# A nanobody against FliJ, mutation by mutation

The starting design is a 120-residue nanobody that lies against a mostly helical surface of its target, the flagellar protein FliJ from Alphaproteobacteria. Every structure and every effect on binding described here is computed, and none is measured.

Target sequence: MSDSRITRLAALKRKVEYRKWQMETGRLISEIQRLDDRISQVEALKSIYQSHLTKPSLTARELIGIRIINMHLNDRRDLDQSRLTLLAEERQRLMAMLAAKKREVDMLEDETKRLKRNEAEEKLEKLQALMPARRV

Starting nanobody: QVQLQESGGGLVQPGGSLRLSCAASGSSLSDYLVGWYRQAPGKQREQVATIFREDITLYADSVKGRFTISRDNAKNTVYLQMNSLKPEDTAVYYCNALDYRSGSAHGNSWGQGTQVTVSS

Folding the sequences together gives this model.
């Protein structure tokens, strides 16, 4: 197997890995969007229940209930935000890995082109060395 | 993840009654904060009635004394009994279930809505 074939196969293997990570990054981005939408919905619910606290006619039972509800909404919002932060960090790592893998693929493709030129030059030199010189 | 199906809406005369149902599948509603919300055309969605655990209920001032929220855990269903209906109650009514348990991935589910129209 020629040196240019070896580097070309290595580049192809890296391309397959790159596309796989690209798909995983895409799934992660979609999950981040869904979680952000969920946080927005929880914030809207928090606003609704917080508005009850400004009413002058609340019973003690209602006030306790609203505070319990808001406590759970706050806990949910905080958990969702922590998950979002973690996923955003993971996205940054995957994007950096994709960039590094792309550079690796490009380097192997450039090396393959260089080796193909060298192999073609060697083949021509060997062919020319086998030809007798012609005069006249 | 919990899926919610509302039913029981319709057209009714002022002073009439309707009972809305919010049936859940996929998870038990006993671990959820469940509420009924409504949205009239051109208005923001507003909270109508909320049930949490067995005995914590909260009603909008406009429906207190007329509407009653209840839960049947055996049927995994939350109900809204609406009495003495007024034209102002005309809206699409939505059921919402929020999973408040720590660590849950599911969170917040809405039903598709059921139309209630109060008209003479």
């Amino acid at each position: 197997m020629s040196d240019s074939r070896i580097t070309r196969l290595a580049a192809l293997k890296r391309k397959v890995e790159y596309r796989k990570w690209q798909m995983e990054t895409g799934r992660l981005i979609s999950e981040i969007q869904r979680l952000d939408d969920r946080i927005s919905q929880v914030e809207a619910l928090k606003s609704i229940y917080q508005s009850h606290l400004t009413k002058p006619s609340l019973t003690a039972r209602e006030l306790i209930g609203i505070r319990i509800i808001n406590m759970h909404l706050n806990d949910r919002r905080d958990l969702d935000q922590s998950r979002l932060t973690l996923l955003a960090e993971e996205r940054q790592r995957l994007m950096a890995m994709l960039a590094a893998k792309k550079r690796e693929v490009d380097m192997l493709e450039d090396e393959t082109k260089r080796l193909k030129r060298n192999e073609a030059e060697e083949k021509l030199e060997k062919l020319q060395a086998l030809m007798p010189a012609r005069r006249v | 993840q919990v899926q919610l199906q509302e039913s029981g809406g319709g057209l009714v005369q002022p002073g009439g009654s309707l009972r809305l149902s919010c049936a859940a599948s996929g998870s038990s509603l006993s671990d959820y904060l469940v509420g009924w919300y409504r949205q009239a055309p051109g208005k923001q969605r507003e909270q109508v009635a909320t049930i949490f655990r067995e005995d914590i209920t909260l009603y909008a001032d406009s429906v207190k004394g007329r509407f009653t929220i209840s839960r049947d855990n055996a049927k995994n269903t939350v109900y809204l009994q609406m009495n003495s209906l007024k034209p102002e109650d005309t809206a699409v009514y939505y059921c919402n279930a929020l999973d408040y348990r720590s660590g849950s991935a599911h969170g917040n589910s809405w039903g598709q809505g059921t139309q209630v129209t109060v008209s003479s």

Residues are numbered sequentially along each chain, without an antibody numbering scheme.

The nanobody binds, in the model, with both its loops and its framework. Framework residues Y37, Q47 and W110 cover the target's L45, I48 and Y49, while D61 and K64 form salt bridges with the target's K55 and E62. L33 in CDR1 rests on target I69. In CDR2, F52 meets target I68 and H72, and L58 sits among target Y49, H52, E62 and I66. CDR3 reaches the target's R38, Q41, H72, L73 and R76.

Each variant is built on the current lead, the best design so far, and compared with it.

## 1. S102F

Does S102F improve predicted binding to FliJ? No, it is neither better nor worse.

S102 in CDR3 only grazes target L79, and phenylalanine finds no lasting contact there. Elsewhere, the binder's D61 adds packing against target K55. A large hydrophobic ring probably offers little when it has no surface to settle on. The starting design remains the lead.

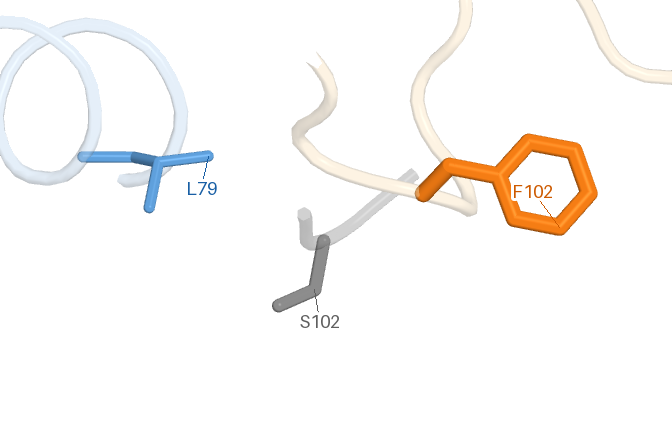
S102F beside target L79, with the old side chain in gray, the new one in orange and the target in blue. The close-ups each come from a single predicted structure, whose polar contacts are dashed; the text counts only contacts that most of the models share.

## 2. Y100L

Is the Y100L variant predicted to be a tighter or a looser binder than the current lead? Tighter.

Y100 in CDR3 packs against target H72 alone, whereas leucine reaches H72, L73 and R76. The smaller, branched side chain seems to fit this stretch of helix better than a flat ring does.

The wider interface shifts too. In CDR2, R53 gains a hydrogen bond to target H72, and I56 settles against target I68 and I69. The binder's Y37 lets go of target I48 and Y49, and its L98 leaves target L73. Y100L is carried forward.

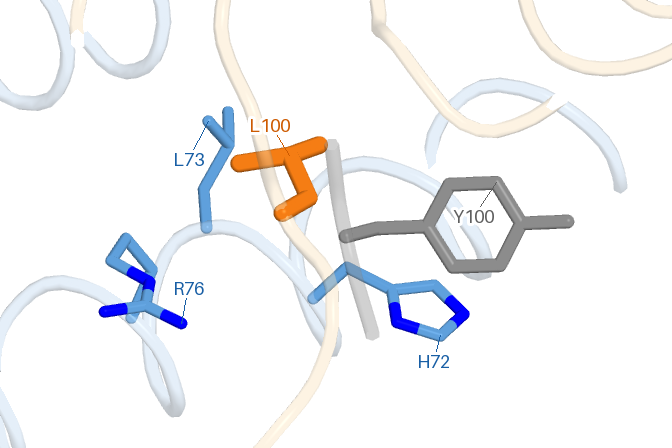
Y100L with target H72, L73 and R76.

## 3. S104N

Would S104N impair recognition of the target? No, predicted recognition holds steady.

S104 in CDR3 makes a backbone hydrogen bond to target R76, and asparagine makes one to target R38 instead. Neighbors compensate: the binder's S102 picks up a backbone bond to R76, while its H106 gives up one to R38 and packs on target R34. The loop appears to trade one set of bonds for an equivalent set, and the mutation is not kept.

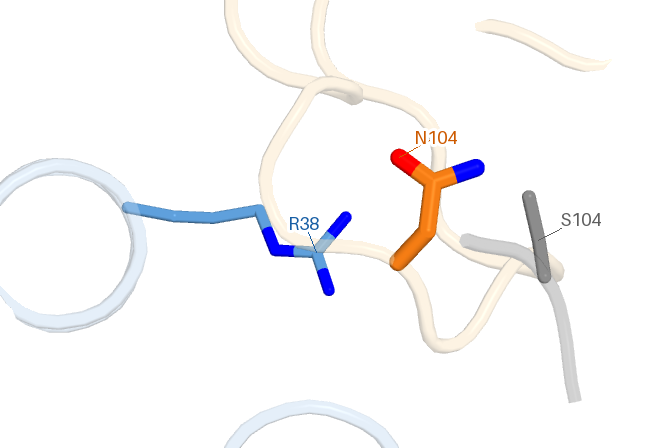
S104N near target R38, with the old binder laid onto the new pose.

## 4. S102I

Is it true that S102I leaves predicted binding unaffected? Yes, essentially so.

The serine brushes target R76 and L79, and isoleucine, like phenylalanine, holds no stable contact. R76 changes partners, losing the binder's L100 and R101 but gaining backbone hydrogen bonds from D99 and H106. Binder Y37 also regains its bond to target Y49. These exchanges seem to cancel, so the lead is unchanged.

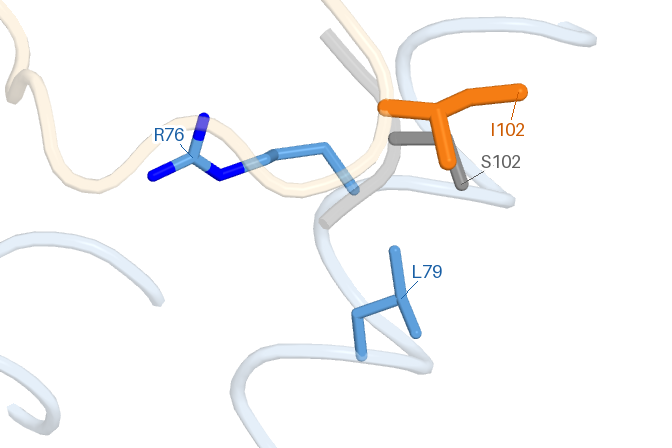
S102I with target R76 and L79.

## 5. L100V

Does L100V represent an improvement in modelled binding? No, it is about level with the current lead.

Valine, one carbon shorter, keeps target H72 but no longer reaches L73 or R76. Other binder residues may fill the gap: L33 now packs on L73, D99 makes a backbone hydrogen bond to R76, and Y37 bonds to target Y49. A smaller branched hydrocarbon is thus tolerated, but leucine stays.

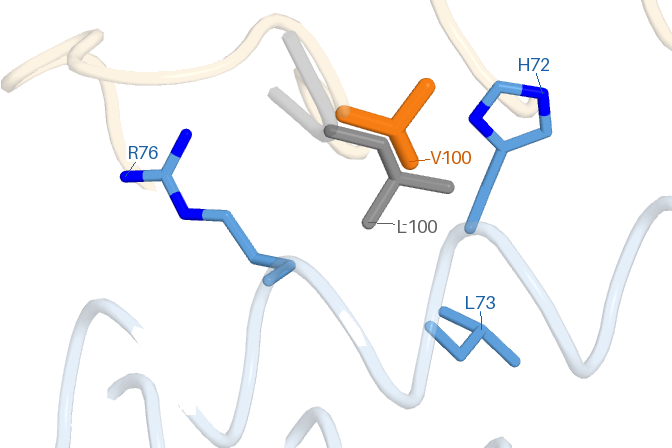
L100V with target H72, L73 and R76.

## 6. R101S/S102G

Is R101S/S102G expected to bind more tightly or more loosely than the current lead? More tightly.

The contacts of these two CDR3 positions hardly change. Residue 101 keeps its backbone hydrogen bond to target R76, and residue 102 still only skims R76 and L79. Around them, binder G103 gains a backbone bond to R76 as S104 loses one. Binder H106 swaps its bond to target R38 for packing on R34, and L33 gains target L45.

Removing a positive charge near the target's arginines may ease repulsion, and glycine may let the loop turn more comfortably. Neither mutation is tested alone, so the credit belongs to the pair, and both join the lead.

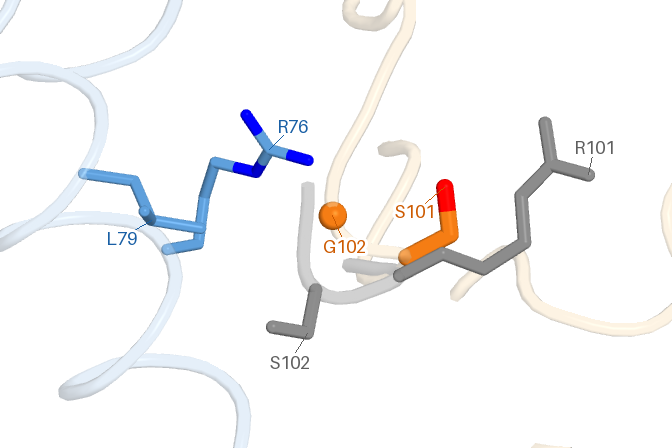
R101S/S102G with target R76 and L79.

## 7. A105S

Would A105S weaken recognition of FliJ? No, it is predicted to stay much the same.

In the current lead, A105 of CDR3 has no persistent contact with the target. Serine makes only glancing contact with target R38 and R76, and the binder's N108 loses a hydrogen bond to target D37. The added hydroxyl apparently finds no firm partner, and alanine is retained.

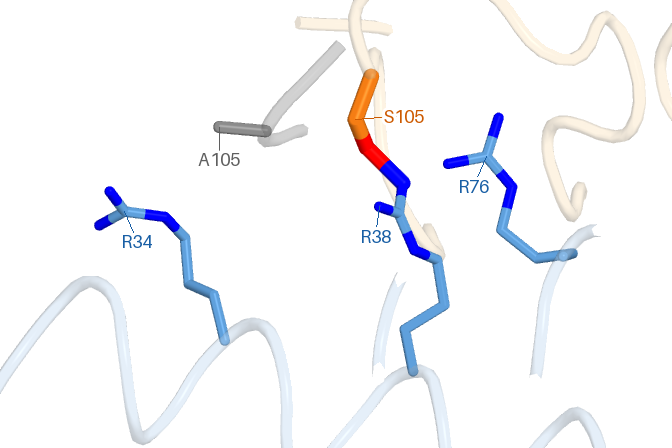
A105S with target R34, R38 and R76.

## 8. L98I

Does L98I leave computed binding where it is? Yes, it makes little difference.

L98 in CDR3 lies against target R38, Q41 and V42. Isoleucine keeps the first two and exchanges V42 for L45, while binder H106 loses its contact with target R34. One hydrophobic neighbor replaces another, which plausibly explains the even result. The lead keeps leucine.

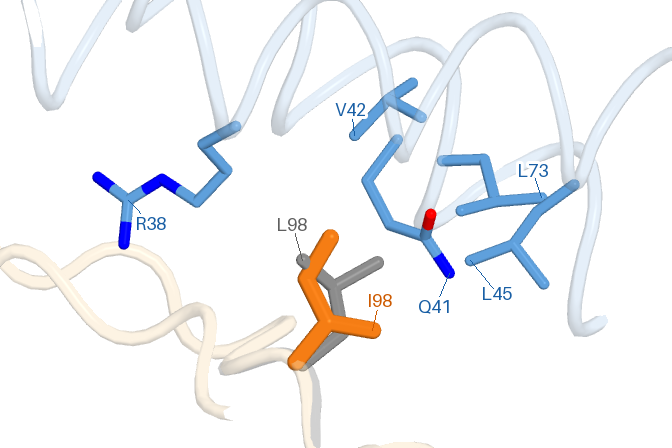
L98I with target R38, Q41, V42, L45 and L73.

## 9. L58I

Is the L58I variant an improvement in predicted binding? Yes, it is.

Leucine and isoleucine at this CDR2 position touch the same target residues: Y49, H52, E62 and I66. The differences lie elsewhere. Framework Y37 gains a hydrogen bond to target Q41 and framework Q47 gains one to target Y49, while binder L98 loses target V42.

The contacts at position 58 do not explain the gain by themselves. Isoleucine branches closer to the backbone, which may seat the neighboring framework slightly differently. L58I is carried forward.

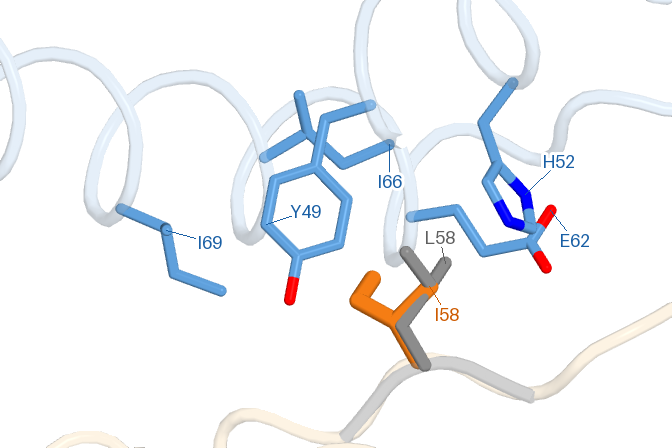
L58I with target Y49, H52, E62, I66 and I69.

## 10. D55L

Does D55L make a tighter or a looser binder than the current lead? Neither, as its predicted affinity is about the same.

D55 in CDR2 has a backbone hydrogen bond to target R61, which leucine merely brushes. Binder Q47 moves its hydrogen bond from target Y49 to H52. Losing an acid beside an arginine might seem costly, but the original contact is no salt bridge, and it appears to contribute little. Aspartate stays.

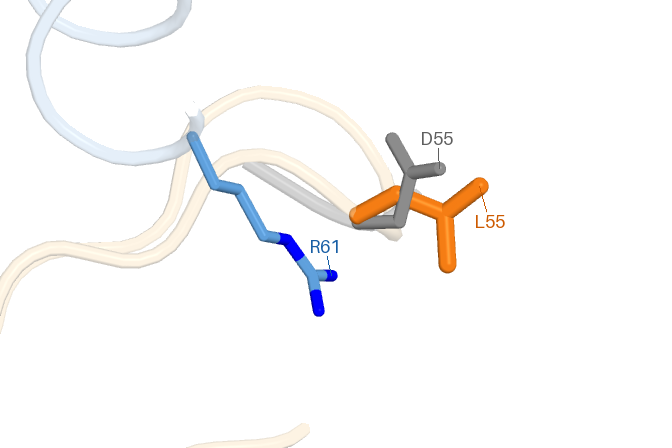
D55L beside target R61.

## 11. L98Y

Would L98Y impair recognition of the target? No, modelled recognition is steady.

L98 now packs on target R38 and Q41. Tyrosine hydrogen-bonds to the backbone of R38 and covers Q41, V42 and L45. Binder L33 and Y37 also gain packing, on target L73 and I48 respectively.

However, binder Y37 and N96 both lose hydrogen bonds to Q41, and Q47 switches from target Y49 to H52. The larger ring seems to gain its contacts at its neighbors' expense, and it is not adopted.

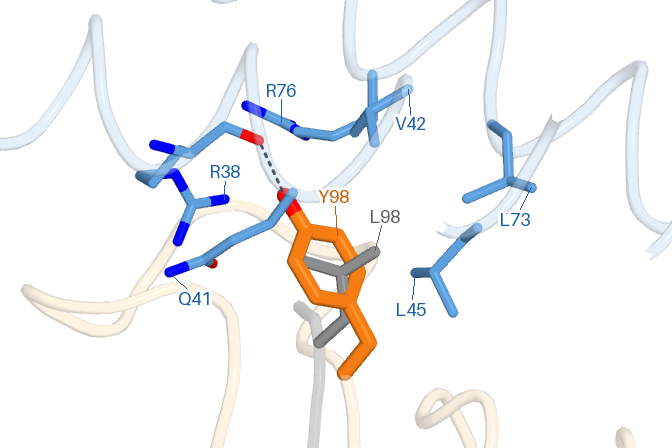
L98Y with target R38, Q41, V42, L45, L73 and R76.

## 12. L100Q

Is it true that L100Q leaves binding unaffected? No, predicted binding drops sharply.

Glutamine keeps target H72 but loses L73 and R76. Farther away, binder Q47 and I58 both lose their contacts with target Y49, and Y37 shifts from target Q41 to L45, I48 and Y49.

Valine also touches only H72 and does no harm in the earlier lead, so shorter reach is not a sufficient explanation. More likely, a polar amide is costly in this partly hydrophobic site, where it makes no hydrogen bond to the target. Leucine stays.

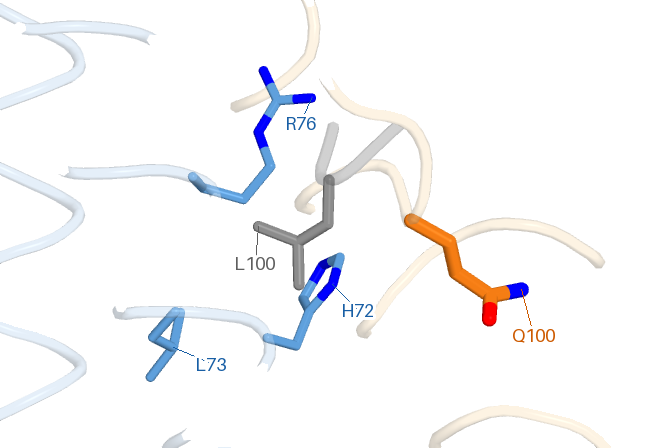
L100Q with target H72, L73 and R76.

## 13. S101D

Does S101D improve expected binding? No, it neither helps nor hurts.

Serine's backbone hydrogen bond to target R76 gives way to a hydrogen bond from aspartate to target H72. No salt bridge forms with the nearby arginine, so the mutation seems simply to trade one polar contact for another. The current lead stands.

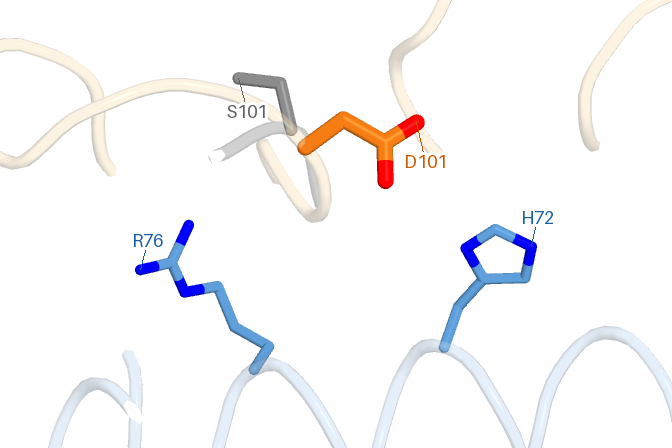
S101D with target H72 and R76.

## 14. G102Y

Is G102Y a tighter or a looser binder than the current lead? Neither, since its computed affinity is comparable.

Glycine scarcely meets target R76, whereas tyrosine packs on target L79. That new contact lies at the edge of the interface and brings no evident benefit. The result also suggests that glycine is not essential to the earlier gain from R101S/S102G, though it remains in the lead.

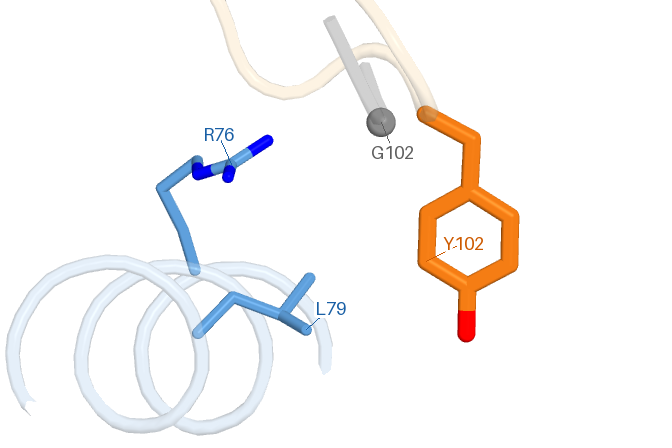
G102Y with target R76 and L79.

## 15. L100M

Would L100M impair recognition of FliJ? Yes, predicted recognition is weaker.

Methionine holds target H72 and L73 but loses R76. Binder Y37 and L98 both lose target Q41, and Q47 moves from target Y49 to H52. New contacts from binder T50 to target Y49 and from binder D61 to target S57 do not make up the difference.

Methionine is hydrophobic, yet it is unbranched and flexible. Given that valine is tolerated, the site probably favors a compact, branched shape as well as nonpolar chemistry. The mutation is not kept.

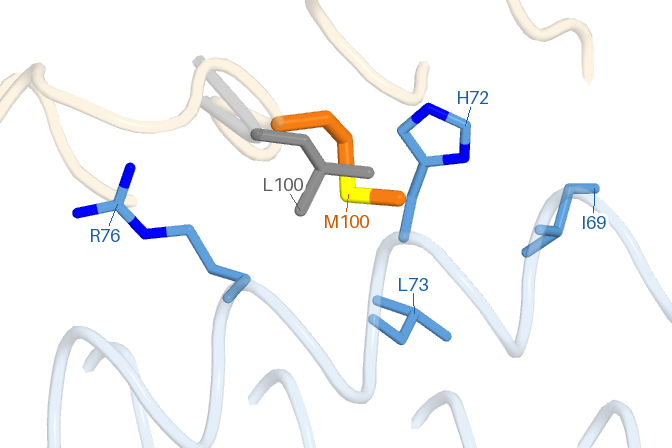
L100M with target I69, H72, L73 and R76.

## What the target wants from a binder

The best design overall is L58I/Y100L/R101S/S102G. It is predicted to bind far better than the starting nanobody, although its modelled interface is only moderately certain.

Final nanobody: QVQLQESGGGLVQPGGSLRLSCAASGSSLSDYLVGWYRQAPGKQREQVATIFREDITIYADSVKGRFTISRDNAKNTVYLQMNSLKPEDTAVYYCNALDLSGGSAHGNSWGQGTQVTVSS

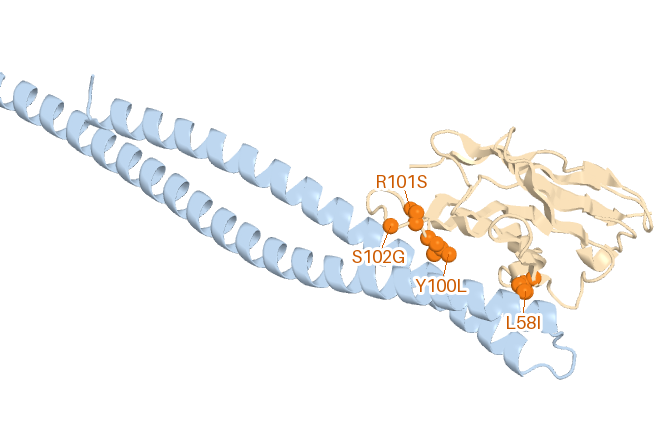
The final complex, with the target in pale blue, the binder in pale orange and the side chains that differ from the start as orange spheres.

The predictions favor branched hydrophobic side chains at two binder positions. At 100, leucine spans target H72, L73 and R76, and valine is an acceptable substitute. At 58, isoleucine does better than leucine among target Y49, H52, E62 and I66.

Around these, the binder's L33, F52 and I56 cover the hydrophobic surface around target I69. Its Y37 and N96 hydrogen-bond to target Q41, its Q47 and T50 to Y49, and its R53 to H72, while D61 and K64 pair with target K55 and E62. These positions are never varied, so their side-chain preferences are untested.

At the CDR3 tip, which holds target R76 through backbone bonds, the models prefer serine and glycine at 101 and 102 to the original arginine and serine. Position 98 accepts leucine, isoleucine or tyrosine, and the mutations tried at 55, 104 and 105 change little. Bulk at 102 brings no predicted gain. The clearest things to avoid are at position 100: tyrosine, methionine and, above all, polar glutamine.